# Mutations of a helical minibinder against a molluscan von Hippel-Lindau protein

A tryptophan in a target loop, followed directly by two prolines, was the most distinctive residue of the binding site, which otherwise lay mostly on strands rich in aromatic side chains. The target was a von Hippel-Lindau disease tumour suppressor beta domain-containing protein from Mollusca, possibly a single domain of it. All structures and binding outcomes described here were computed, and none was measured in an experiment.

Target sequence: MSATDQADGPSTSRPQQPRRHNPPRLQSGRSQVHSFVRFVNQTLRKVDIVWLNYEGARVRYKTLQPDQFVDVNTFVGHPWIFRDADTGDKLMVQLQEVFEPIGYNINEGWPPQRRVVRISIPVYSLQQRCLQILRDMVPPSRVESLDIPLTLKQEIQELVASKSSYNNNNSKSHQNST

Starting minibinder, 75 residues: NLISESEFKSLYRMHMDELEVLEKGYQQSVKKIRERARKGDSSGEEEKLKNLYEKYERYKQDILDAMDEAYAEYN

Co-folded model of the target and the binder:
Amino acid sequence: MSATDQADGPSTSRPQQPRRHNPPRLQSGRSQVHSFVRFVNQTLRKVDIVWLNYEGARVRYKTLQPDQFVDVNTFVGHPWIFRDADTGDKLMVQLQEVFEPIGYNINEGWPPQRRVVRISIPVYSLQQRCLQILRDMVPPSRVESLDIPLTLKQEIQELVASKSSYNNNNSKSHQNST
Amino acid sequence: NLISESEFKSLYRMHMDELEVLEKGYQQSVKKIRERARKGDSSGEEEKLKNLYEKYERYKQDILDAMDEAYAEYN
Repeated sequence: MSATDQADGPSTSRPQQPRRHNPPRLQSGRSQVHSFVRFVNQTLRKVDIVWLNYEGARVRYKTLQPDQFVDVNTFVGHPWIFRDADTGDKLMVQLQEVFEPIGYNINEGWPPQRRVVRISIPVYSLQQRCLQILRDMVPPSRVESLDIPLTLKQEIQELVASKSSYNNNNSKSHQNST
Repeated sequence: NLISESEFKSLYRMHMDELEVLEKGYQQSVKKIRERARKGDSSGEEEKLKNLYEKYERYKQDILDAMDEAYAEYN
């Protein structure tokens, strides 16, 4: 699973000249071949449906409550990712973190039928799940005082930092300041 | 603003591309139906064109509604 934020440094939203065409691109290519999908939230989490645009930036297309769906007309070469809207935890479709749309085939007839794409939770270890629960139950200022091994404290602090970063970077504010 | 100006511009570009591809597909389908009728198989041509237009208009309106939603989330 490749990093969804492929910046090696302070890269902006403008595209860098990618020259690796074999790995999945984390940005949208030319909009030429339609793909007609229905994203279904099969999790108990609130899910952000995120489009990776022509510059590789994240665009939150829609937020789905459990069991909700959204119909999307997209394109081959337009990658999508899925995140827990409250925590930023990565979610999966077809056992992958990145969804690559499959094109409409004219032999399937007109109008096209929508392909159902089901969003699921990764299989977490018991320890991973417990750490996520602690992240969400314990105020961030109290994590250091937990009576647990240092390595687990560090893991919770990383989860807390990731959650905070996700919530601060959401599109509610067009903040490029500081 | 629920989305940024950059996010809005990106969604706008994507939806404009959707409209273009839909229009080209529609025009090609119309051309195909009319060519078959011109070759002597005109059975049901008007009904086929009507049904095609109604489906095209439905998809077109869905795209326009998505653009309106993006504009509303930006403002």

In the starting model, binder helix 1 ran across target V59, Y61, W51, N53, F75 and H34, while helix 2 met the loop at target W110 and P111. Each step introduced one or two mutations into the incumbent, the best design up to that point, and was compared with it.

## Step 1. S10N

Binder S10, in helix 1, lay against target W51 and N53 and formed a hydrogen bond with N53. Taken on its own, S10N appeared to disfavor predicted binding strongly, and the starting design remained the incumbent. The variant could not be placed reliably on the target. Asparagine can also form hydrogen bonds, so its greater size was the likelier difficulty.

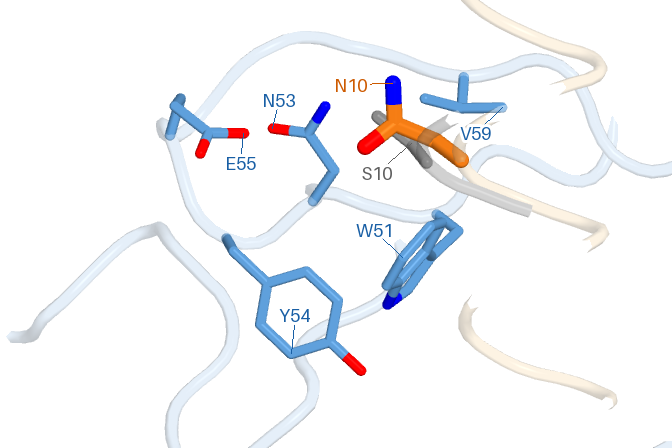
Binder mutation S10N near target W51, N53 and V59, with the old side chain in gray, the new one in orange and target residues in blue. Throughout, dashed lines are the polar contacts of just the one model drawn; the description keeps to bonds found in a majority of the models.

## Step 2. L2V and S10H

Binder L2, in the N-terminal loop, only grazed target R60, whereas binder S10 rested on target W51 and N53. When L2V and S10H were introduced, the computed verdict for binding was impairment, and neither was kept. No dependable arrangement of the complex emerged. A histidine ring may have crowded the space that serine had occupied, although the two mutations were not separated.

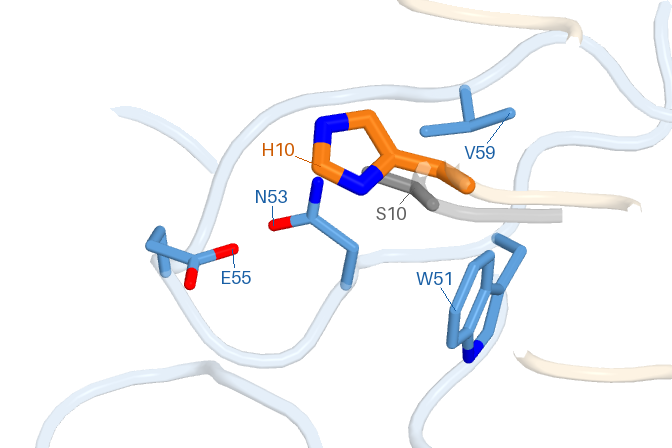
Binder mutation S10H with target W51, N53, E55 and V59.

## Step 3. R13K and D17Q

In helix 1, binder R13 leaned on target Y54 and formed a salt bridge with target E55. Binder D17 hydrogen-bonded to target S31 and Y54 and lay against S31 and F75. With R13K and D17Q, the binder was predicted to hold the target about as firmly, so the incumbent was unchanged.

Binder K13 had no persistent partner, while Q17 retained target Y54 and F75 but lost S31. In helix 2, binder Y59 gained contact with target F36 and a hydrogen bond to the backbone of target P112, and binder D62 formed a salt bridge with target R114. These gains may have offset the local losses.

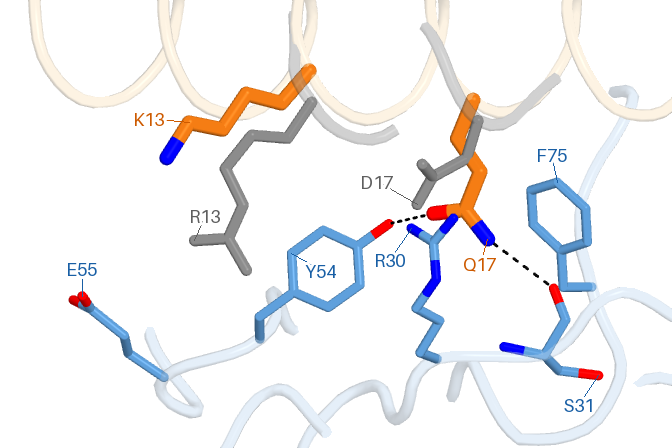
Binder mutations R13K and D17Q with target S31, Y54, E55 and F75.

## Step 4. Y59D

Binder Y59, in helix 2, rested against target W110 and P111. Taken alone, Y59D appeared to disfavor binding in the model and was discarded. The binder's position on the target became uncertain. Tryptophan and proline offer nonpolar surfaces that suit an aromatic ring, and a short, charged aspartate probably could not cover them.

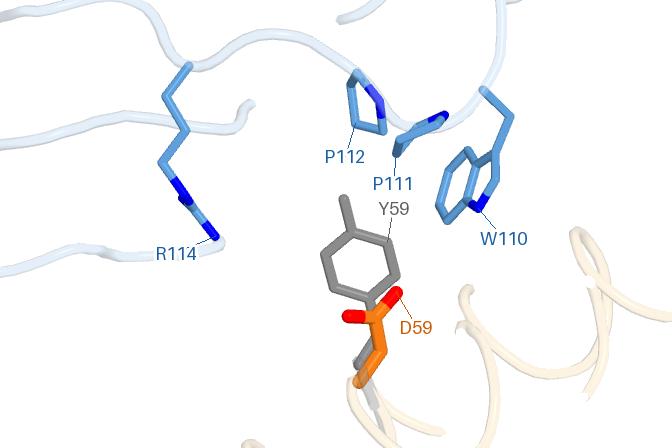
Binder mutation Y59D with target W110, P111, P112 and R114.

## Step 5. L2K and S10T

These mutations replaced binder L2, at the edge of target R60, and binder S10, which met target W51 and N53. Once L2K and S10T were introduced, the predicted verdict was severe impairment, and the incumbent stood. The complex was too uncertain for contacts to be assigned. Threonine keeps a hydroxyl but adds a methyl branch, which may not have fitted beside target W51. A contribution from L2K could not be excluded.

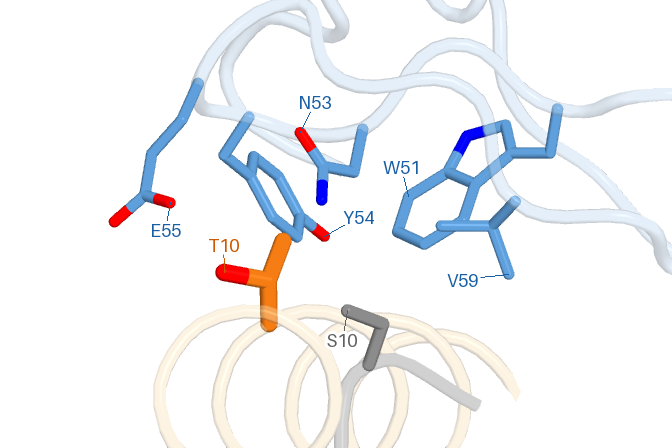
Binder mutation S10T with target W51, N53, Y54 and V59.

## Step 6. N1E and M14I

Binder N1 had no lasting contact with the target, and binder M14, in helix 1, lay on target W51. With N1E and M14I, the binder was expected to hold the target less firmly, and the pair was dropped. No trustworthy binding mode was found. Branched isoleucine may have followed the tryptophan ring less well than flexible methionine, but the effect could not be assigned to either mutation.

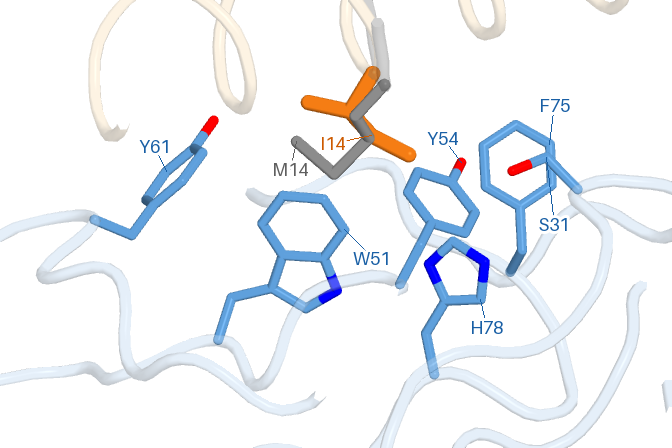
Binder mutation M14I with target W51, Y54, Y61 and F75.

## Step 7. L2H

Binder L2, which brushed target R60, was here changed by itself. On its own, L2H appeared to be binding-neutral in the prediction and was not adopted.

Binder H2 lay against target H174 and hydrogen-bonded to it through the binder backbone. Binder Y59 gained target F36 and a hydrogen bond to the backbone of target P112, and binder E69 formed a salt bridge with target K62. The added contacts did not explain the unchanged outcome.

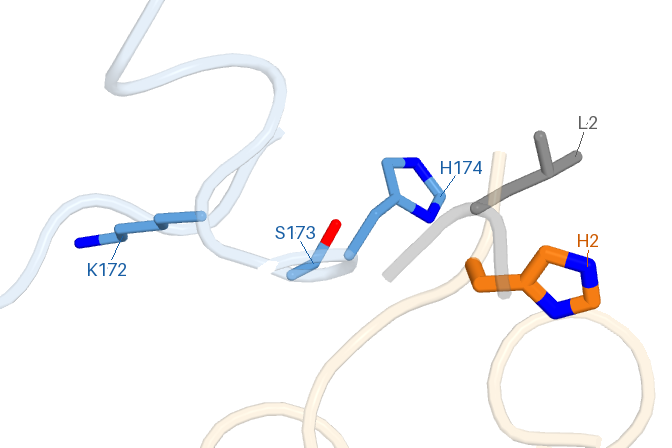
Binder mutation L2H with target K172, S173 and H174.

## Step 8. S10F

Phenylalanine replaced binder S10, the neighbor of target W51 and hydrogen-bond partner of target N53. When S10F was introduced, the modelled verdict for binding was a large impairment, and the mutation was rejected. The binder had no well-defined placement. Every replacement at this position was larger than serine and every such variant fared worse, which suggested a tight space suited to a small polar residue.

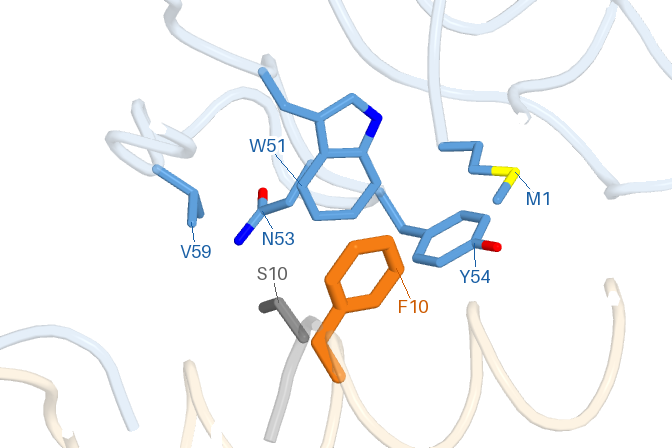
Binder mutation S10F with target W51, N53, Y54 and V59.

## Step 9. R13L

Binder R13 contacted target Y54 and paired with the negative charge of target E55. With R13L, the binder was predicted to hold the target less firmly, and the starting design was retained. No reliable contacts could be read from the model. Since lysine had been tolerated in step 3, a long, positively charged side chain probably suited this acidic neighborhood better than leucine did.

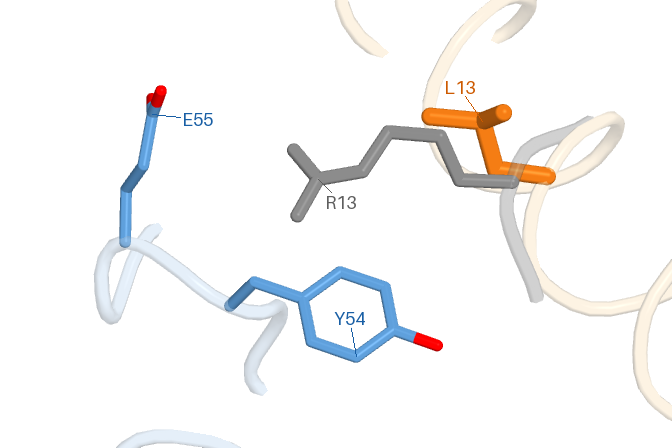
Binder mutation R13L with target Y54 and E55.

## Step 10. R13K and S29H

Binder R13 engaged target Y54 and E55, whereas binder S29, farther along helix 1, had no consistent partner. Taken together, R13K and S29H appeared to favor predicted binding, and the double mutant became the incumbent.

Binder K13 stayed against target Y54 without the salt bridge, and binder H29 reached target W110. Binder Y56 also met W110, binder Y59 gained target F36, and binder E69 paired with target K62. Fuller enclosure of the loop tryptophan by ring side chains was a plausible cause, although neither mutation was tested alone.

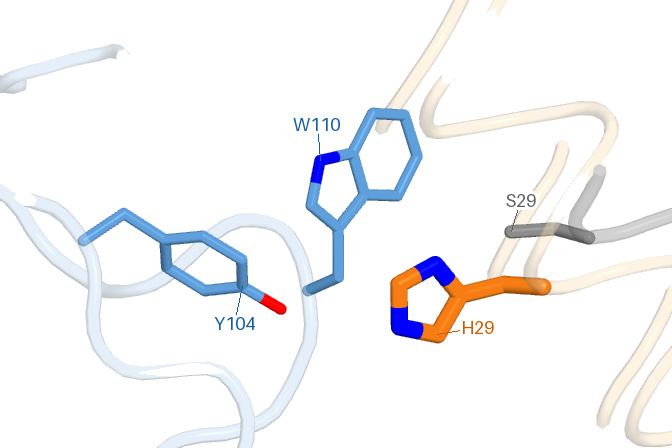
Binder mutation S29H with target Y104 and W110.

## Step 11. I3L

Binder I3, in the N-terminal loop, made only glancing contact with target R60. When I3L was introduced, the computed verdict was essentially no change, and isoleucine was kept. Binder L3 skimmed target V59, binder S10 gained target Y54, and binder Y56 lost target W110. Exchanging similar side chains at the margin of the interface probably mattered little.

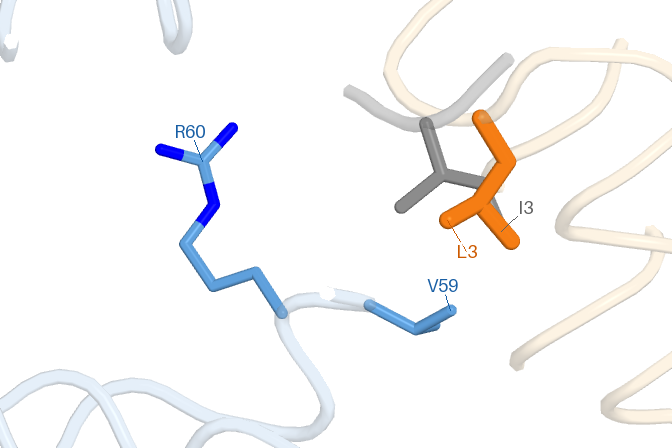
Binder mutation I3L with target V59 and R60.

## Step 12. E18N

In the incumbent, binder E18 of helix 1 lay against target N73 and F75, and its backbone hydrogen-bonded to target H34. With E18N, the binder was predicted to hold the target far more firmly, and the mutation joined R13K and S29H in the incumbent.

Binder N18 preserved the packing and formed hydrogen bonds with target H34 and the backbone of target N73. A short, neutral amide can both donate and accept hydrogen bonds. It probably matched these partners better than glutamate, while avoiding the cost of partly burying a charge.

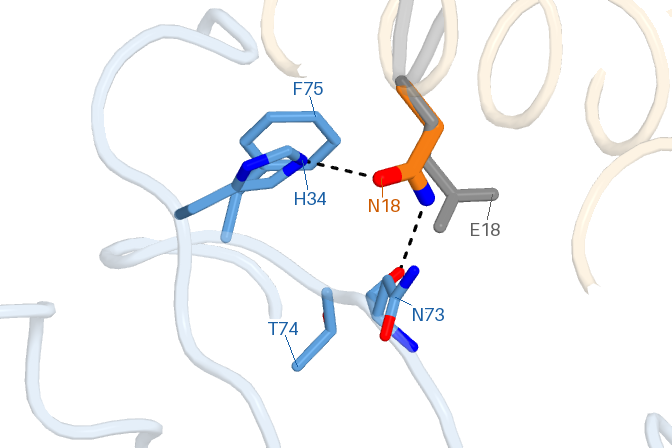
Binder mutation E18N with target H34, N73, T74 and F75.

## Step 13. I63N

Binder I63, in helix 2, only just reached target N73. Taken on its own, I63N appeared to favor binding in the model and was carried forward.

Binder N63 remained just as marginal to target N73. However, binder N18 gained a further hydrogen bond to target N73 and closer packing with target H34. Binder M14 exchanged target Y61 for Y54, and binder D17 lost target F75. The benefit may have been indirect, through better seating of N18, since the contacts of N63 itself did not account for it.

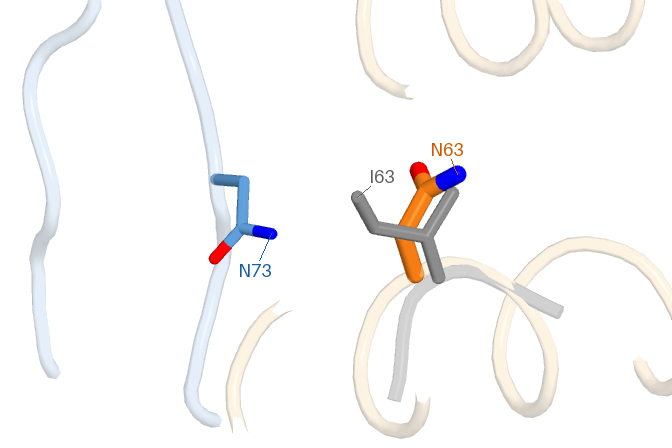
Binder mutation I63N with target N73.

## Step 14. N1H

The backbone of binder N1 now hydrogen-bonded to target H174. When N1H was introduced, the predicted verdict for binding was no appreciable change, and the incumbent stayed. Binder H1 lightly touched target S173 and H174. Binder Y59 gained a hydrogen bond to the backbone of target R114, and binder M14 lost target Y54. Contacts at this chain end probably contributed little.

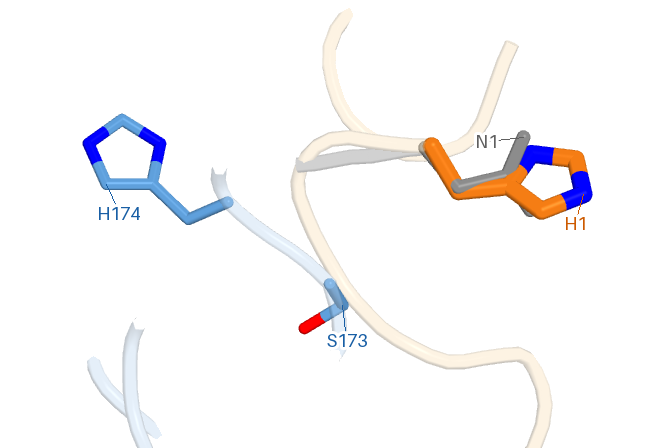
Binder mutation N1H with target S173 and H174.

## Step 15. N18F

Binder N18 sat among target H34, N73 and F75, with hydrogen bonds to H34 and N73. With N18F, the binder was expected to hold the target far less firmly, and asparagine was retained.

Binder F18 contacted the same residues and target F36, but made none of the hydrogen bonds. Binder D17 regained target F75, while binder M14 lost target Y54 and binder L22 lost target F36. Nonpolar bulk apparently could not replace the polar network, despite the aromatic surroundings.

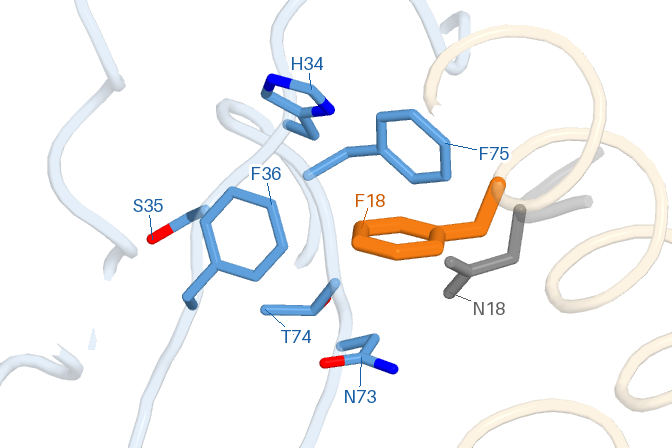
Binder mutation N18F with target H34, F36, N73 and F75.

## Final design and preferences of the site

The best design came from step 13 and carried R13K, E18N, S29H and I63N. It was predicted to bind far better than the starting design, and its interface was modelled with confidence.

Final sequence: NLISESEFKSLYKMHMDNLEVLEKGYQQHVKKIRERARKGDSSGEEEKLKNLYEKYERYKQDNLDAMDEAYAEYN

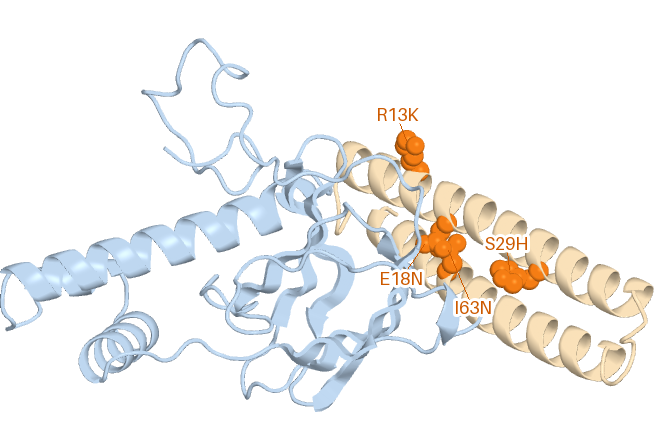
The final complex, with the target in pale blue, the binder in pale orange and side chains that differ from the start as orange spheres.

Along the target strands, the predictions favored a small serine at binder position 10, against target W51 and N53, and a short, neutral amide at position 18, bonded to target H34 and N73. They also favored arginine or lysine at position 13 near target Y54, asparagine over isoleucine at position 63 and, less certainly, methionine at position 14. At the target loop, they favored an aromatic residue at position 59 beside target P111. Binder L22, Y26, H29, L52 and Y56 surrounded target W110 in the final model, although their separate contributions were not established.

The predictions argued against enlarging binder position 10, placing glutamate or phenylalanine at 18, leucine at 13 or aspartate at 59. Single mutations in the binder's N-terminal loop offered no predicted gain.